# Fitting a helical minibinder to a bacterial methyltransferase

This site on a bacterial class I SAM-dependent methyltransferase mixes aromatic side chains with charged groups and exposed backbone. A binder must cover the greasy surfaces without leaving buried polar groups short of partners.

Target sequence: MESEIKNHYNSDHLTQNIKAALIKAGKDLSNLELKDLSPIDQIHTGGARSSIELFKKLNISSDALVPDTLFLDAGCGIGGSTRLLARQFKCRVIGVDLADKFIEAATFLTQCTHLETLASFQQGSILELPFENNTFDAVLCQHILMNIEDKVAAAKEFFRVLKPGGKVLLHEIAKGENDPLLLPVPWADKSSISFLESWNIMSHIFKEHGFGIESFSDQTSGAIAGWEKFNALSKKRPPRPNALGLGIIFGSDAESFGKNMYTNFKKNVICLVEAVLKKSYNK

Starting binder, 88 residues with two helices: GDDDDDEDDLEFLLDMMEFMQMMHQQMLRRMVLLEEREDRLRRRRGRRGRRDERRLEAATRRYEEILEELAEAMAELEEEYEEAEKKQ

Folding the sequences together gives this model.
Amino acid sequence: MESEIKNHYNSDHLTQNIKAALIKAGKDLSNLELKDLSPIDQIHTGGARSSIELFKKLNISSDALVPDTLFLDAGCGIGGSTRLLARQFKCRVIGVDLADKFIEAATFLTQCTHLETLASFQQGSILELPFENNTFDAVLCQHILMNIEDKVAAAKEFFRVLKPGGKVLLHEIAKGENDPLLLPVPWADKSSISFLESWNIMSHIFKEHGFGIESFSDQTSGAIAGWEKFNALSKKRPPRPNALGLGIIFGSDAESFGKNMYTNFKKNVICLVEAVLKKSYNK
Amino acid sequence: GDDDDDEDDLEFLLDMMEFMQMMHQQMLRRMVLLEEREDRLRRRRGRRGRRDERRLEAATRRYEEILEELAEAMAELEEEYEEAEKKQ
């Protein structure tokens, strides 16, 4: 009775599932490569390449990477981007996430890949970061703000924990010109937990809290073209039984999310933005 | 075709992988939040009744199924990317 209840409601359910998947794949948990984790953290070869190019936009003068360079991965999940950034640029990265189960899994996976001297993880809220003032050279913020109503609190905390001249890399879904948001979407099954904001308002909030806009790019047309190209390629191939081709996936709840994301982009309800912000000196 | 077409195909596959990666991360976050809410309900035993607990358990299983589907789709996208890369 107790062990059955404990297994069913175990707070380590995520980490147990990850361990089981790795063991089933014949992996040595004491010595993994990052590529072994792609089925778990979804950092595949193509996605890793794109993420590296995104991180290069920070343009921090640490190309000759020194051990004291310190990045914050705000909303790190199970640590995929944290480990990738640490490995690729040989810099120290701290991941923070509100979910204890994510921190536990991220720590486990990072130990498995022997990156614990560069990548570490801590539970916390981006609305009240558990770090001192002027700690980080950069903050990475990817796909977190869509669930954060208090953008002002987040901007204040990013400013506080960044060193003077430090930067924020934003890679976010923003509100487009039209309404309503077609639900469900990956971050929300109801409107009460979706907090999209336009880039104009988000940039104003950050500017009011000490940031300048170093660069901005609207990636929406590329996202739409990517969906359309992939849909065209998928139609040329017959669906496979029990395989997750997009036709089979989009016959489930995952299909609803994909169709809704495309529709929301196409109708200008959402957009995909990239921006580099810089902490101004004493503003 | 055109050499530019092959490079465009790889770029679009990379864009799609980024979207599927984002979707997977967000769905995983949703599942973890449901499990934490389920844990809180267990600690308050008898307050909400078994109907609320069963609803959370069903939602958690549903998200687990979606995550498996997304992971398989990501694996297929990786295979398509590798095949397209070899044609160059």
């Amino acid at each position: 009775m107790e062990s059955e209840i404990k297994n069913h409601y175990n707070s380590d359910h995520l980490t147990q599932n990850i361990k089981a998947a790795l063991i089933k794949a014949g992996k040595d948990l004491s010595n993994l490569e990052l590529k072994d984790l792609s089925p778990i953290d979804q950092i595949h070869t193509g996605g890793a390449r794109s993420s590296i190019e995104l991180f290069k936009k920070l343009n921090i003068s640490s190309d000759a990477l020194v051990p004291d360079t310190l990045f914050l991965d705000a909303g790190c999940g199970i640590g995929g981007s944290t480990r990738l950034l640490a490995r690729q640029f040989k810099c120290r990265v701290i991941g923070v996430d509100l979910a204890d189960k994510f921190i536990e899994a991220a720590t486990f996976l990072t130990q498995c890949t022997h990156l614990e001297t560069l990548a570490s993880f801590q539970q916390g809220s981006i609305l009240e970061l558990p770090f001192e003032n002027n700690t980080f050279d950069a903050v990475l913020c990817q796909h977190i703000l869509m669930n954060i109503e208090d953008k002002v609190a987040a901007a204040k905390e990013f400013f506080r924990v960044l060193k003077p001249g430090g930067k924020v890399l934003l890679h976010e879904i923003a509100k487009g010109e039209n309404d309503p948001l077609l639900l469900p979407v990956p971050w929300a099954d109801k409107s009460s937990i979706s907090f999209l904001e336009s880039w104009n308002i988000m940039s104003h909030i950050f500017k009011e809290h000490g940031f300048g806009i170093e660069s901005f790019s609207d990636q929406t047309s590329g996202a739409i073209a990517g969906w359309e190209k992939f849909n065209a390629l998928s139609k040329k191939r017959p669906p496979r039984p029990n395989a997750l081709g997009l036709g089979i996936i989009f016959g489930s709840d995952a299909e609803s999310f994909g169709k809704n994301m495309y529709t929301n982009f196409k109708k200008n309800v959402i957009c995909l933005v990239e921006a580099v912000l810089k902490k101004s000196y004493n503003k | 075709g055109d050499d530019d077409d092959d490079e465009d195909d790889l770029e679009f596959l990379l864009d799609m992988m980024e979207f599927m990666q984002m979707m997977h991360q967000q769905m995983l976050r949703r599942m973890v939040l449901l499990e934490e809410r389920e844990d809180r309900l267990r600690r308050r035993r008898g307050r909400r009744g078994r109907r609320d607990e069963r609803r959370l358990e069903a939602a958690t299983r549903r998200y687990e199924e979606i995550l498996e589907e997304l992971a398989e789709a990501m694996a297929e996208l990786e295979e398509e990317y590798e095949e397209a890369e070899k044609k160059q």

All structures here are modeled, and the effects on binding are computed estimates that no experiment has tested. Each mutant changes the binder and is compared with the reference, the best design up to that point.

## Mutant 1

Q: What happens with glutamine in place of Glu78, on helix 2?

A: The mutant ranks lower. Glu78 lies against target His44 and Thr45 and hydrogen-bonds to the threonine. Glutamine keeps the length but lacks the charge, so it may accept that bond less well, although its placement is too uncertain to confirm this.

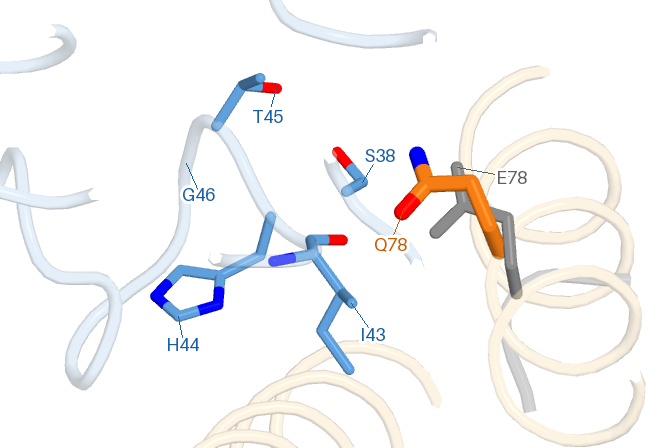
Glutamine (orange) in place of Glu78 (gray), with target residues including His44 and Thr45 in blue. Here and below, any dashes link polar atoms that lie close in one sampled model; some don't hold up in repeat predictions, and the text doesn't count them.

## Mutant 2

Q: How does asparagine in place of Arg30, on helix 1, fare?

A: Computed binding goes down sharply. Arg30 rests on target Trp187 and forms a salt bridge with target Asp189. The mutant cannot be positioned reliably, but a short, neutral amide probably lacks the reach for either role.

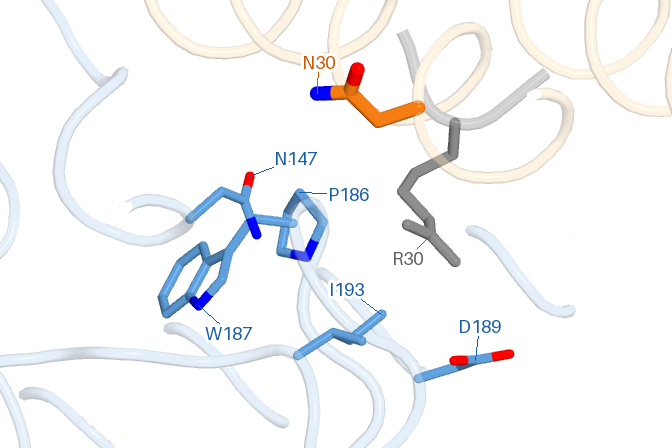
Asparagine in place of Arg30, overlaid on the reference pose near target Trp187 and Asp189.

## Mutant 3

Q: What follows from tyrosine in place of Arg42, on helix 1?

A: It scores below the reference. Arg42 has no consistent target partner and the mutant's pose is uncertain, so the contacts leave this loss unexplained.

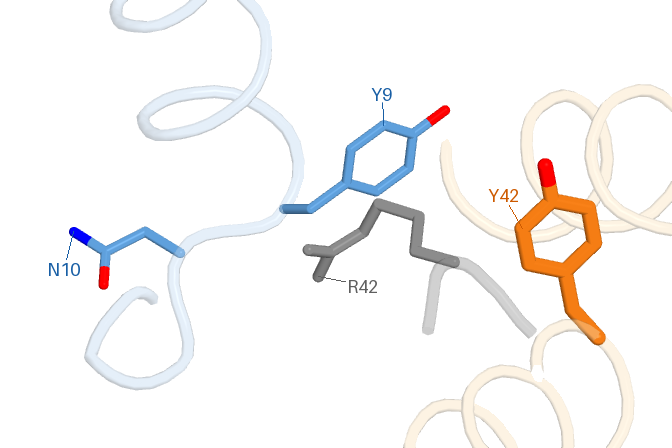
Tyrosine in place of Arg42, overlaid on the reference pose near target Tyr9 and Asn10.

## Mutant 4

Q: What does isoleucine in place of Gln26 do on helix 1?

A: The mutant ranks higher and becomes the reference. Gln26 hydrogen-bonds to the backbone of target His143 and touches target Pro186 and Trp187. Isoleucine gives up the bond but nestles against all three, plus target Met146, suggesting that this pocket prefers a branched hydrocarbon. The binder also shifts, bringing its Met22 against target Leu272, so the gain may not be purely local.

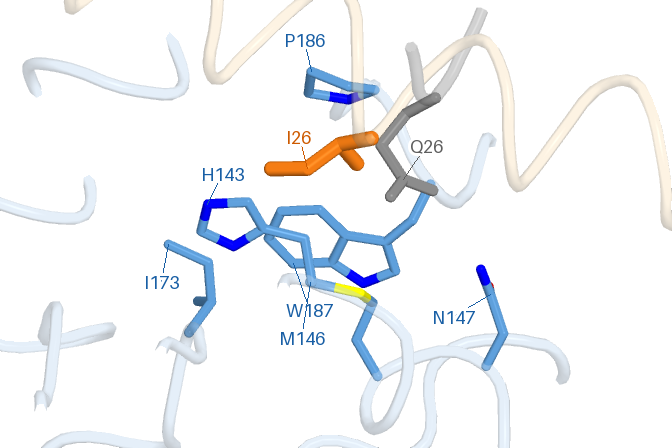
Isoleucine in place of Gln26, among target His143, Met146, Pro186 and Trp187.

## Mutant 5

Q: What about leucine in place of Phe12 with serine in place of Glu18, both on helix 1?

A: Computed binding is about level, and neither mutation is kept. Phe12 touches target Lys229, Phe230 and Leu233, whereas leucine meets target Ala225, Gly226 and Lys229. The short serine only grazes target Ser50, which Glu18 reaches readily. The binder shifts, and gains and losses elsewhere may cancel.

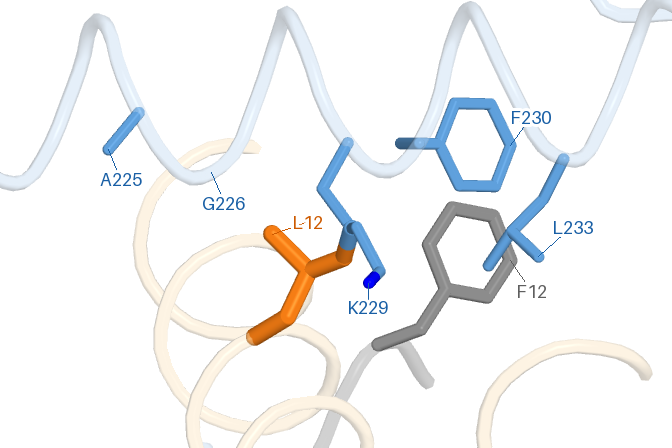
Leucine in place of Phe12, beside target Gly226, Lys229 and Phe230.

## Mutant 6

Q: How does leucine in place of Arg30 compare?

A: It ranks far lower. Leucine keeps arginine's contact with target Trp187 and adds target Pro186, but the binder moves and its Tyr63 loses a hydrogen bond to that proline's backbone. Nonpolar contact alone seems a poor substitute for arginine's length and charged tip.

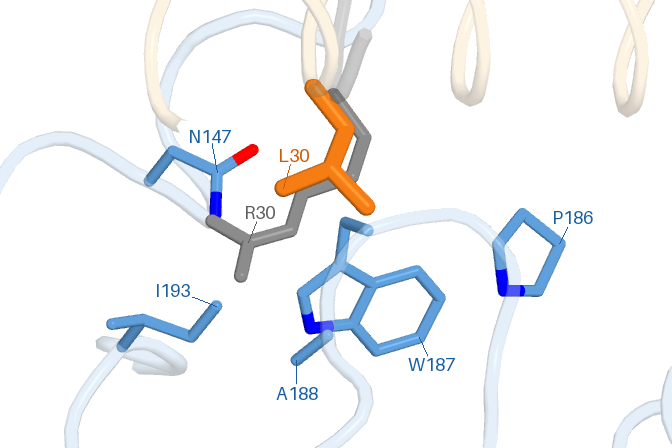
Leucine in place of Arg30, near target Pro186 and Trp187.

## Mutant 7

Q: What comes of alanine in place of Met27 with glutamate in place of Asp39, both on helix 1?

A: Computed binding goes up, and both mutations carry forward. Alanine largely gives up methionine's contact with target Pro186 and Phe257. Asp39 only brushes target Lys6, while the longer glutamate forms a salt bridge with target Lys101. Binder Phe19 also picks up target Ala223 and Met261. The charge pair or relief of crowding could be responsible, but neither mutation is tested alone.

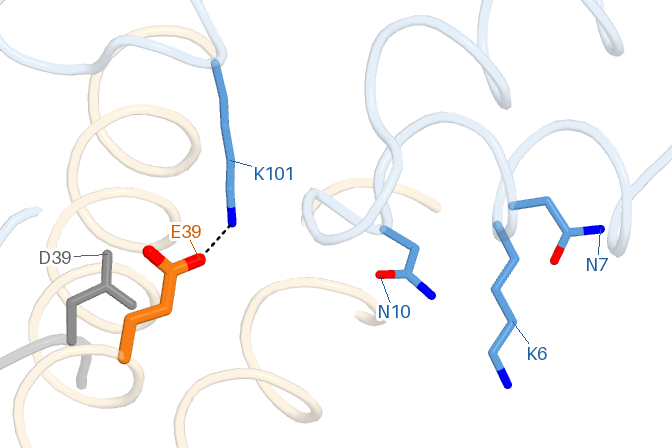
Glutamate in place of Asp39, with target Lys6 and Lys101.

## Mutant 8

Q: On helix 2, what is the effect of aspartate in place of Glu64 with arginine in place of Glu72?

A: The pair is expected to hurt. Neither position holds a steady target contact in this comparison, so the contacts offer no explanation. Aspartate's weaker helix preference and the charge reversal are possible causes.

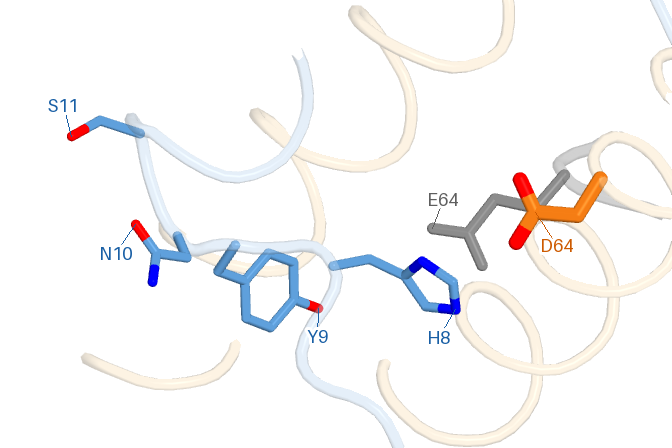
Aspartate in place of Glu64, near target His8 and Tyr9.

## Mutant 9

Q: On helix 1, how does leucine in place of Met17 fare alongside glutamine in place of Glu18?

A: The mutant scores far below the reference. Met17 touches target Gly46, whereas leucine meets target His44. Glutamine stays against target Ser50, without glutamate's charge. The binder shifts, and its Glu35 loses a salt bridge to target Lys101. Such distant changes may matter, but the blame cannot be divided between the mutations.

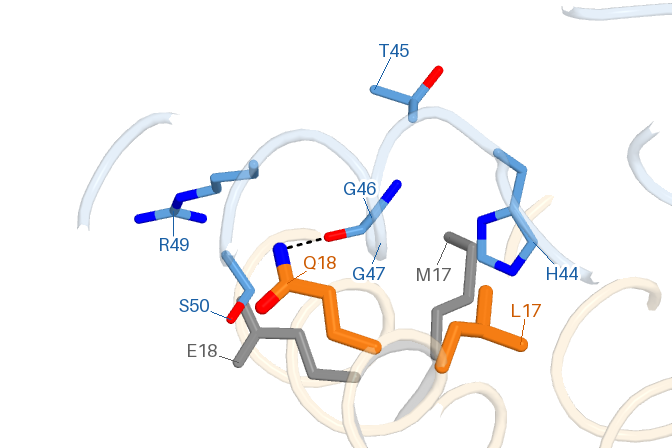
Leucine in place of Met17 and glutamine in place of Glu18, near target His44, Gly46 and Ser50.

## Mutant 10

Q: What happens with aspartate in place of Phe12?

A: It ranks higher and is the new reference. The phenyl ring spans target Gly226, Lys229, Phe230 and Leu233. Aspartate instead forms a salt bridge with that lysine, as binder Asp15 now does too, while binder Met16 takes up target Leu233. Since the earlier mutant with leucine here scores level, the gain plausibly comes from charge pairing more than from removing the ring.

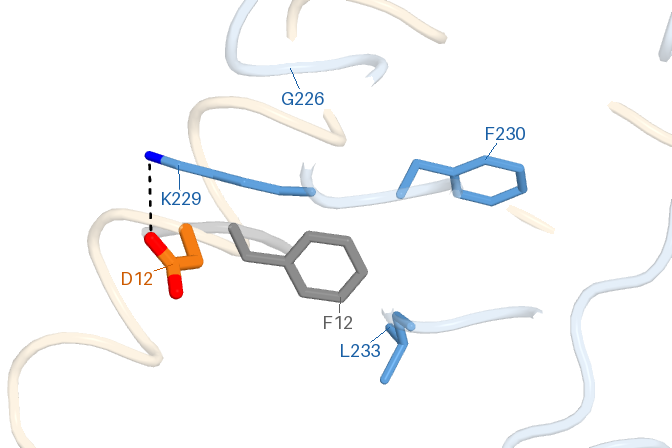
Aspartate in place of Phe12, beside target Lys229, Phe230 and Leu233.

## Mutant 11

Q: What does alanine in place of Met16 do on helix 1?

A: The ranking hardly moves, and Met16 stays. Methionine covers target Lys229, Phe230 and Leu233, while alanine touches target Gly226 and Lys229. Binder Asp12 and Asp15 lose their salt bridges to the lysine, but binder Asp9 gains one, which may compensate.

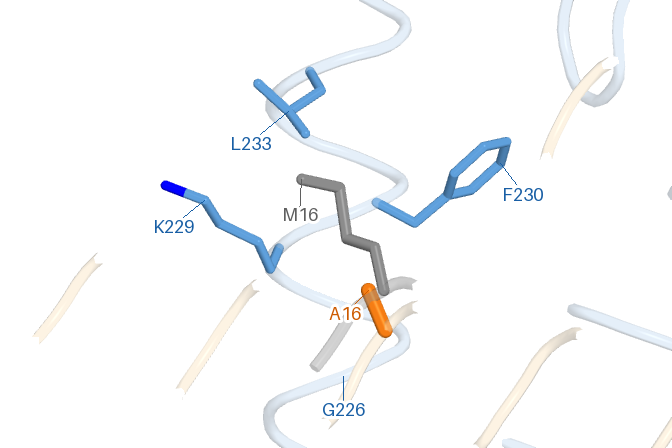
Alanine in place of Met16, near target Gly226, Lys229 and Phe230.

## Mutant 12

Q: How does aspartate in place of Glu18 combine with tyrosine in place of Arg30?

A: Computed binding goes down. Aspartate keeps the hydrogen bond to target Ser50 and adds bonds to the backbone there and at target Arg49. Tyrosine retains target Trp187, reaches target Ala188 and Ile193, and hydrogen-bonds to target Asp189. However, the binder shifts, and its Asp12 and Asp15 lose their bridges to target Lys229, perhaps outweighing the local gains.

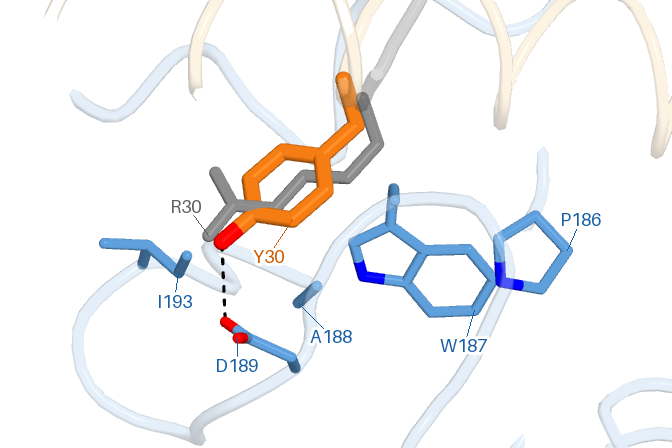
Tyrosine in place of Arg30, with target Trp187, Asp189 and Ile193.

## Mutant 13

Q: What follows from alanine in place of Glu38, on helix 1?

A: It scores about the same and is not kept. Glu38 leans on target Tyr9, while alanine has no lasting partner, suggesting that this contact contributes little.

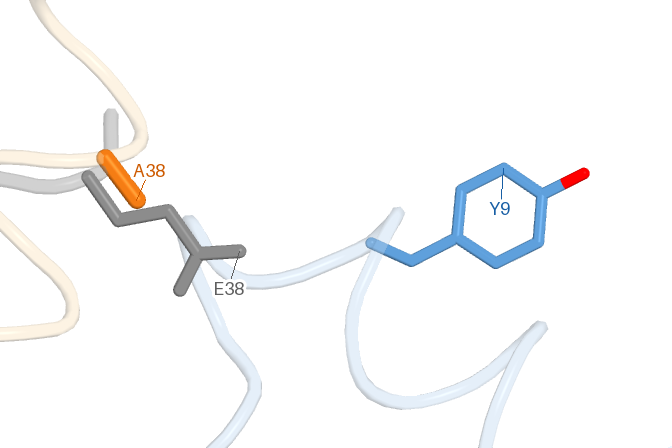
Alanine in place of Glu38, near target Tyr9.

## Mutant 14

Q: How does phenylalanine in place of Leu77, on helix 2, compare?

A: This mutation is expected to hurt. Leucine only skims target Leu233 and Ile248, while the larger ring presses against target Phe230 and Leu233. Meanwhile, binder Met20 loses target Trp227, and the salt bridges to target Lys229 disappear. The added bulk may disturb how helix 1 sits.

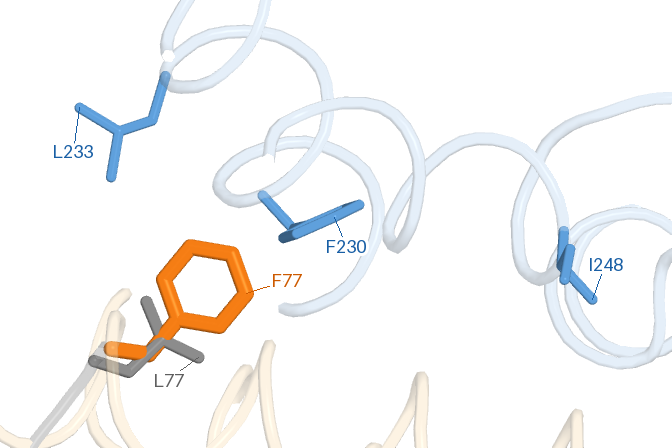
Phenylalanine in place of Leu77, beside target Phe230, Leu233 and Ile248.

## Mutant 15

Q: What about leucine in place of Gly1, at the binder's amino terminus?

A: Computed binding is essentially unchanged, and glycine stays. Neither residue engages the target steadily, so the added hydrocarbon presumably has nothing to cover.

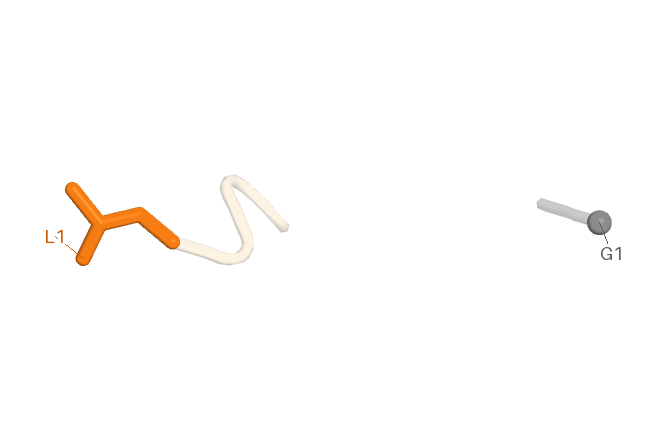
Leucine in place of Gly1, with the reference overlaid on the mutant's pose and no target residue nearby.

## Mutant 16

Q: What comes of alanine in place of both Gln25, on helix 1, and Ile66, on helix 2?

A: The mutant ranks far lower. Gln25 makes only glancing contact with target His143, whereas Ile66 sits against target Asp253, Ala254 and Phe257. Losing isoleucine's bulk is a plausible cause, but the mutant has no dependable pose and the mutations are not tested separately.

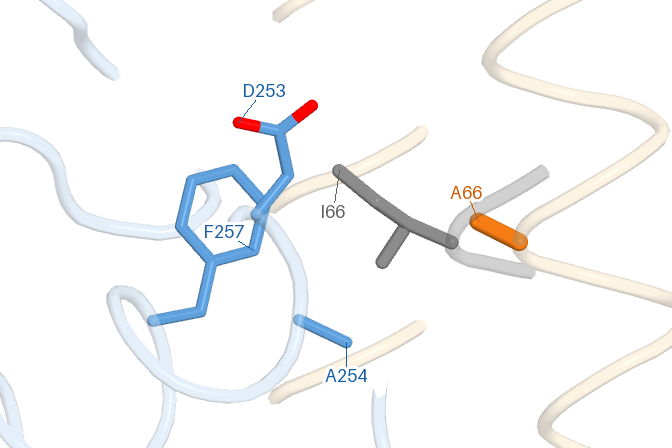
Alanine in place of Ile66, overlaid on the reference pose near target Asp253, Ala254 and Phe257.

## What this target wants from a binder

The best design is mutant 10, which ranks far above the start and carries Asp12, Ile26, Ala27 and Glu39.

Final sequence: GDDDDDEDDLEDLLDMMEFMQMMHQIALRRMVLLEEREERLRRRRGRRGRRDERRLEAATRRYEEILEELAEAMAELEEEYEEAEKKQ

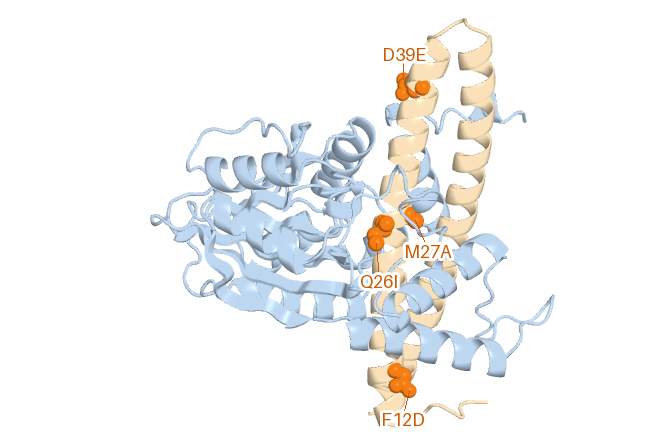
The final complex, with the target pale blue, the binder pale orange and the changed side chains as orange spheres.

The predictions favor a nonpolar middle on helix 1, with binder Ile26 against target His143, Met146, Pro186 and Trp187. Binder Phe19, Met20, Met22 and Met23 extend this surface, though none is varied, and Ile66 adds packing from helix 2.

Around that core, the predictions favor matched polar groups: binder Asp12 facing target Lys229, and binder Glu78 hydrogen-bonded to target Thr45. Beside target Trp187, designs with binder Arg30 outrank those with asparagine, leucine or tyrosine, the last tested with a second mutation. Binder Ala27 and Glu39 are supported only as a pair, and the Glu39 salt bridge does not persist in the final model.

On the binder, the predictions argue against phenylalanine at position 77, leucine at 17 with glutamine at 18, and trimming positions 25 and 66 together. They also caution against chasing extra local contacts when established ones are lost elsewhere.